Nanobody mutations against a DUF427 protein

The target was a DUF427 domain-containing protein from Nisaea.

Target sequence: MFDQVLVARIGDTEIARAAERETLTIEGSVYFPPETVNFELLRESEMRTRCPWRGEALYYDVLDQDRIVTNAAWSYPRPTKKAARIRNFVSFWKEVIVSPL

Starting nanobody, numbered sequentially along the chain: QVQLQESGGGLVQAGGSLRLSCTTSGFTFGIIDLSWFRQAPGEEREFVGEIAWWVSDYRYADSVKGRFTISRDNAKNTFYLQMNSLKTEDTAVYYCARAKFGRPWSKSPERYDPWGQGTQVTVSS

In silico complex, binder last:
Amino acid sequence: MFDQVLVARIGDTEIARAAERETLTIEGSVYFPPETVNFELLRESEMRTRCPWRGEALYYDVLDQDRIVTNAAWSYPRPTKKAARIRNFVSFWKEVIVSPL
Amino acid sequence: QVQLQESGGGLVQAGGSLRLSCTTSGFTFGIIDLSWFRQAPGEEREFVGEIAWWVSDYRYADSVKGRFTISRDNAKNTFYLQMNSLKTEDTAVYYCARAKFGRPWSKSPERYDPWGQGTQVTVSS
Repeated sequence: MFDQVLVARIGDTEIARAAERETLTIEGSVYFPPETVNFELLRESEMRTRCPWRGEALYYDVLDQDRIVTNAAWSYPRPTKKAARIRNFVSFWKEVIVSPL
Repeated sequence: QVQLQESGGGLVQAGGSLRLSCTTSGFTFGIIDLSWFRQAPGEEREFVGEIAWWVSDYRYADSVKGRFTISRDNAKNTFYLQMNSLKTEDTAVYYCARAKFGRPWSKSPERYDPWGQGTQVTVSS
């Protein structure tokens, strides 16, 4: 019964869509390939964090017409060797919901 | 219901050793980070160490590297902190905690829920 497509949405706005096999799920976070993400809805923020395994996280605000959800997405553009497979993948949290289509 | 319960705390002289245990239930052991934190009186909770399951690796705060070791017994759903060469500065309530799903990595206490009740470790000089 698994629908193969995952979608990231804020309200009714779709931010990303990918076949589940193209995504990675790590610690409950779904990571979308960058080519499946609508970067017009993302604005890079100044927030940075550093994971000893993933490397430095870049953060994005998510733009939904009349609102901005700060730091609601993140990616690792230069991951560590142990985490190379997530390079540039984008994950979402806060008001961005990931669910099957 | 997800539950974590610490045990093994006590009074020990400086230079001594203790092993803390964290027994877990209510979630699949081995799919999410588990961490040890500690809190001295009047201080905020401080990261001690963590197992990152997805890379099968361990991380420790600089203040405890080489003295503390995390291990696990998957059959018992138990997560351990072996503390050697204890110093008076290690005196604190020690907590185990589970990382929340679906958020960016952070060593901040806000990344974790639930927490155990804590176990007191007191290191005398």

All structures and binding effects here are model predictions, not experimental findings.

Our model suggested that E50D+D57E greatly hindered recognition of the target. In the binder's CDR2 region, E50 and D57 had both rested against target W53, and D57 had formed a salt bridge with target K82. Both mutations kept the charge and altered only the reach, yet the mutant could not be placed reliably. The starting sequence remained the working design.

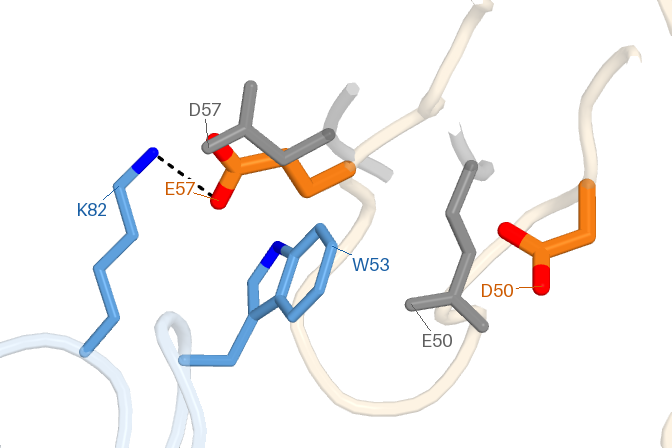
E50D+D57E near target W53 and K82, with old side chains in gray, new ones in orange and target residues in blue. Here and below, any dashes link polar atoms that lie close in one sampled model; the discussion ignores those that don't recur across predictions.

P104N left the nanobody a far weaker predicted binder. The CDR3 proline had nestled against target Y59, W74 and W93, and with asparagine no dependable binding arrangement emerged. That aromatic cluster probably suited a compact, rigid ring.

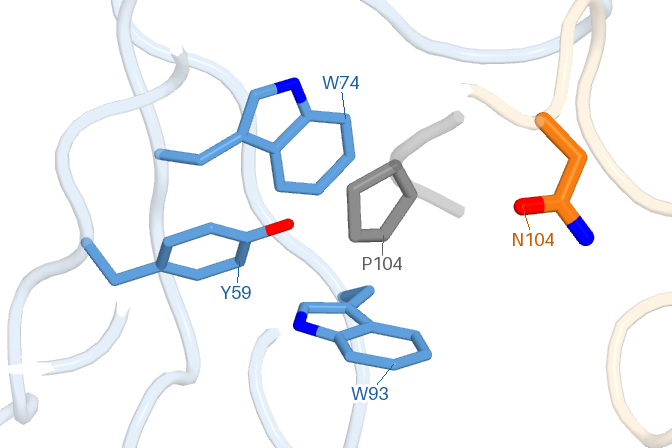
P104N overlaid on the working design's pose, with target Y59, W74 and W93.

W105M was modeled next, and it appeared to impair binding severely. The CDR3 tryptophan had lain along target R50, C51 and P52. The mutant's position was uncertain, but a flexible methionine plausibly could not replace that broad, flat surface.

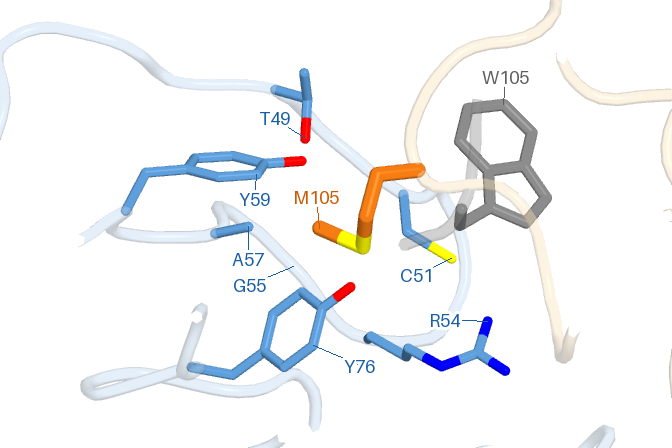
W105M overlaid on the working design's pose, with target residues including T49, C51 and R54.

The model suggested that W54A sharply hindered recognition. Binder W54, in CDR2, had spanned target I26, R54, A83 and I86, a largely hydrophobic patch. Alanine was probably too small to cover it, and the model found no convincing fit.

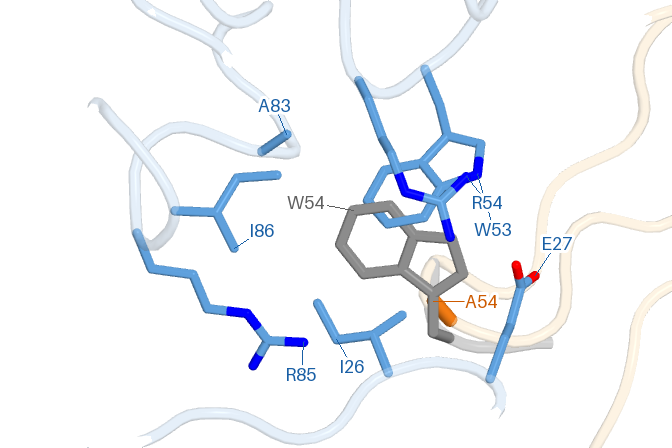
W54A with target residues including I26, R54, A83 and I86.

F101P made the nanobody a stronger predicted binder and entered the working design. The CDR3 phenylalanine had pressed against target E27 and G28, whereas proline only grazed them. The contacts did not explain the gain, though proline may have steadied the loop.

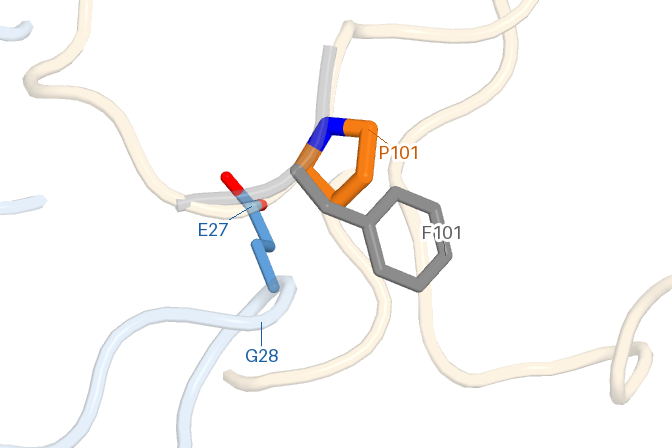
F101P beside target E27 and G28.

When I31N+R59S+R103Y was modeled, it appeared to enhance binding, and all three mutations were kept. Binder N31 only brushed target E27, as isoleucine had, while S59 held on to target P52 but not W53. Y103 still leaned on target W93 but lacked arginine's backbone hydrogen bond with target S29. Among other shifts, binder W105 gained a backbone hydrogen bond with target T49. No single mutation could be credited.

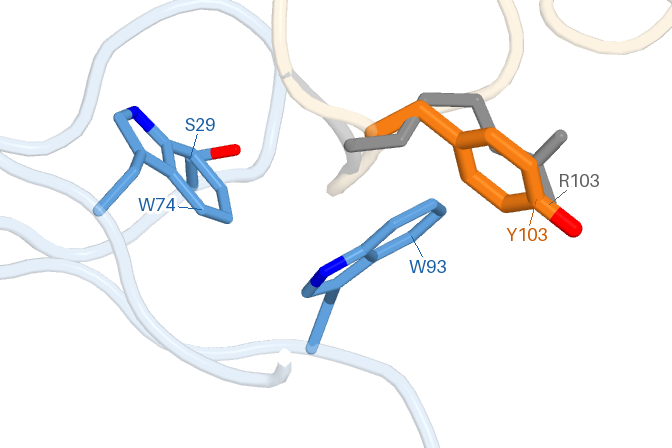
R103Y with target S29, W74 and W93.

Our model suggested that Y58F+A99R enhanced recognition, and both mutations were carried forward. Neither position had touched the target consistently. Now binder R99 formed a salt bridge with target E27, F58 skimmed target W53, and binder E50 and D57 gained a contact and a hydrogen bond, respectively, with that tryptophan. The new charge pair was a plausible contributor, though this mutant did not isolate it.

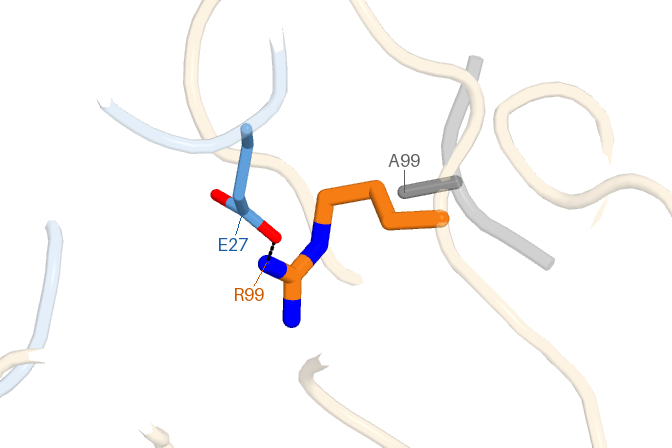
A99R beside target E27.

R99K left the nanobody a weaker predicted binder. Lysine kept the positive charge but lost the salt bridge and scarcely reached target E27. This suggested that arginine's longer reach and forked tip mattered, beyond charge alone.

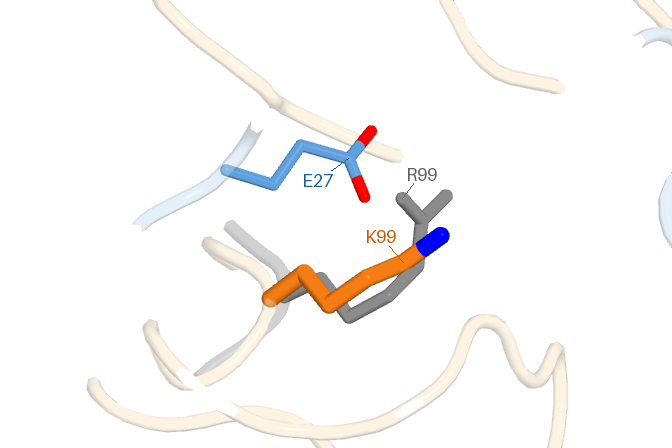
R99K beside target E27.

The next mutant modeled was D57L+S59V, which appeared to impair binding. Leucine still lay against target W53 but could make neither aspartate's hydrogen bond to it nor the salt bridge with target K82. Valine touched target P52, whereas serine by now also reached W53. Losing the polar bonds may have been costly, but the two effects could not be separated.

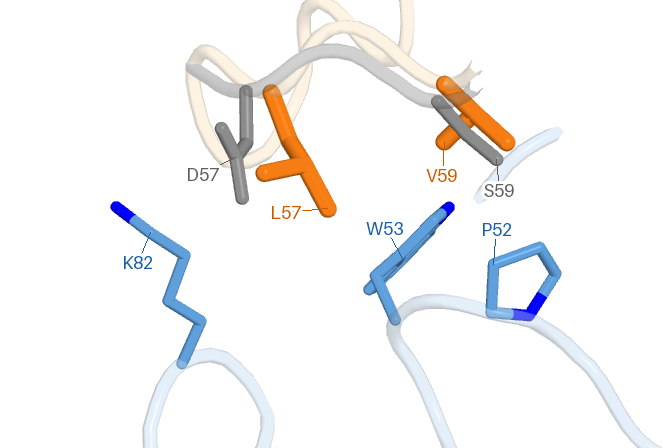
D57L+S59V with target P52, W53 and K82.

The model suggested that A52L+W54A+R111Y hindered recognition. Binder positions 52 and 111 kept their respective target partners, W53 and W93. Position 54 gave up the patch around target I26 and I86 and met only W53. That loss echoed W54A alone, although the other mutations may also have mattered.

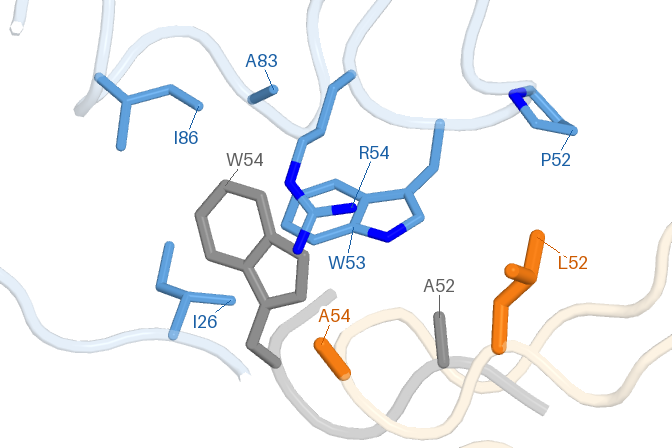
A52L+W54A with target residues including I26, W53, A83 and I86.

W105Q+R111M left the nanobody a much weaker predicted binder. Binder W105 had covered target R50, C51, P52 and R54, and R111 had rested on target W93. The mutant had no trustworthy placement. Given the W105M result, losing the tryptophan could have been enough.

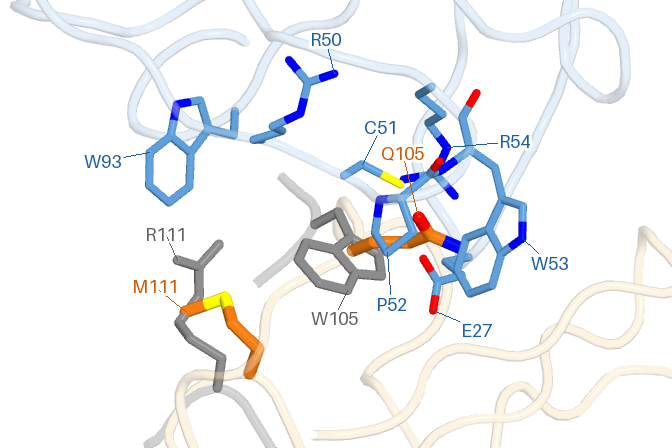
W105Q+R111M overlaid on the working design's pose, with target residues including R50, C51, P52 and W93.

Modeling F58W+P104L indicated badly impaired binding. Binder F58 had made only glancing contact with target W53, while P104 had sat against target Y59, W74 and W93. As with P104N, no reliable complex formed, hinting that a hydrophobic side chain was no substitute for proline's shape. The added bulk at 58 could also have contributed.

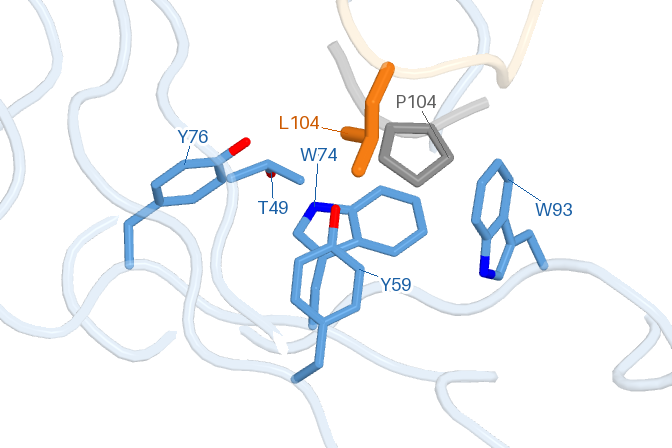
P104L with target residues including Y59, W74 and W93.

Our model suggested that E50N strongly hindered recognition. Unlike glutamate, the shorter, neutral asparagine made no lasting contact with target W53, and binder D57 lost its hydrogen bond to the same residue. The glutamate may have helped organize CDR2 around that ring.

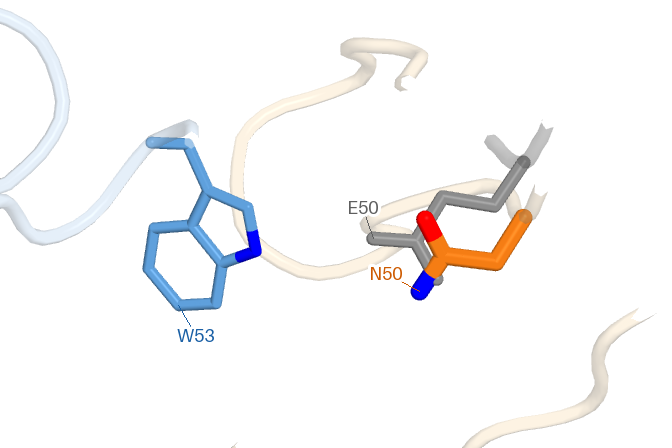
E50N beside target W53.

S59R+R99D+G102K made the nanobody a far weaker predicted binder. Binder S59 had touched target P52 and W53, while R99 and G102 had held target E27 through a salt bridge and a hydrogen bond between backbones. The mutant could not be positioned with confidence. Aspartate may have repelled E27, and lysine may have crowded the loop.

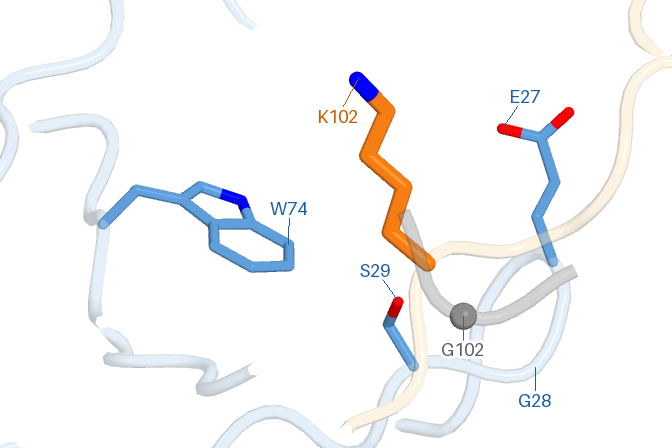
G102K overlaid on the working design's pose, with target E27, G28, S29 and W74.

E50D was then modeled alone, and it appeared to impair binding. Aspartate still touched target W53, but binder V55 lost target A83 and binder W54 gained a hydrogen bond to target E27. These mixed shifts did not clearly explain the decline. It was milder than with E50N, suggesting that both charge and length counted here.

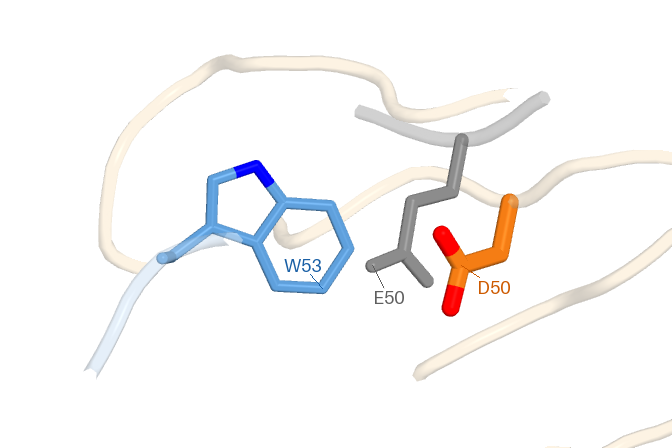
E50D beside target W53.

The model suggested that W54L hindered recognition. Leucine met only target W53, leaving target I26, R54, A83 and I86, and binder D57 again lost its hydrogen bond. Together with W54A, this implied that the patch needed something as large as tryptophan.

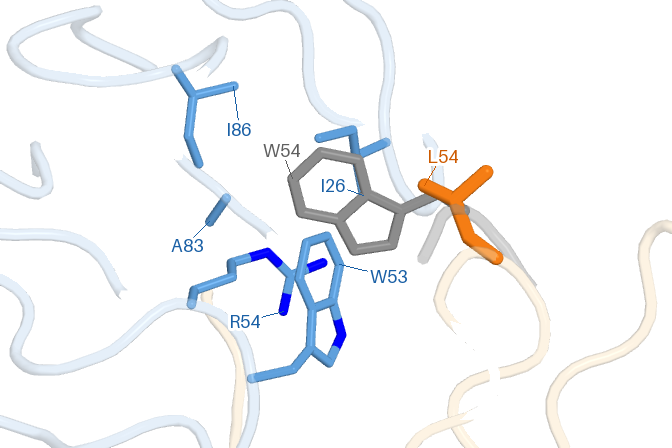
W54L with target I26, W53, R54, A83 and I86.

S59R+K107D left the nanobody a stronger predicted binder and joined the working design. Arginine lay against target P52 and W53, as serine had, and neither residue at binder position 107 engaged the target steadily. Binder W54 gained a backbone hydrogen bond with target R85, but the contacts did not reveal which mutation helped.

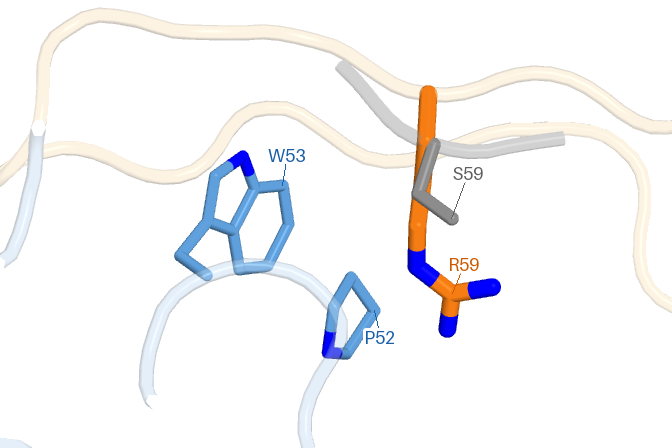
S59R with target P52 and W53.

That mutant was the best of the series, with a confidently modeled interface and far better predicted binding than the start. It carried I31N+Y58F+A99R+F101P+R103Y+K107D, with position 59 back at its original arginine.

Final sequence: QVQLQESGGGLVQAGGSLRLSCTTSGFTFGNIDLSWFRQAPGEEREFVGEIAWWVSDFRYADSVKGRFTISRDNAKNTFYLQMNSLKTEDTAVYYCARRKPGYPWSDSPERYDPWGQGTQVTVSS

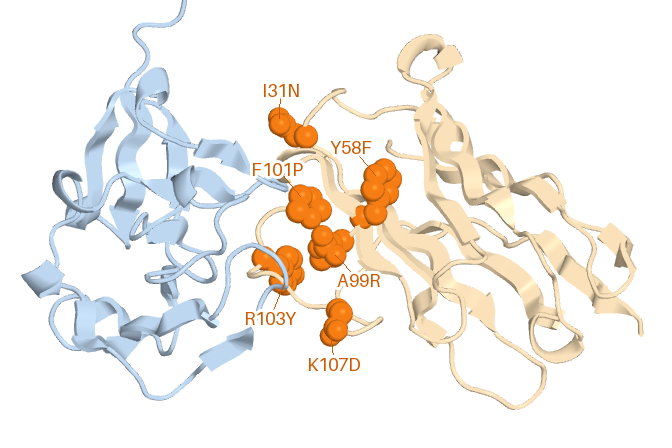
The final complex, with the target in pale blue, the binder in pale orange and side chains that differ from the start as orange spheres.

Overall, the predictions favored a binder anchored by three rings: W54 on the patch around target I26 and I86, P104 against target Y59, W74 and W93, and W105 along target R50 to P52. Around target W53 they preferred glutamate at binder position 50, and the best designs kept aspartate at 57, paired with target K82. Target E27 was best served by arginine at 99, alongside the backbone of binder G102, with proline preferred over phenylalanine at 101. Binder positions 59 and 103 seemed more tolerant.

The predictions argued against shrinking either anchoring tryptophan, replacing P104, or making 57 and 59 hydrophobic together. Even mutations that kept the charge, such as E50D and R99K, lowered predicted binding, so side-chain length and shape appeared to matter as well.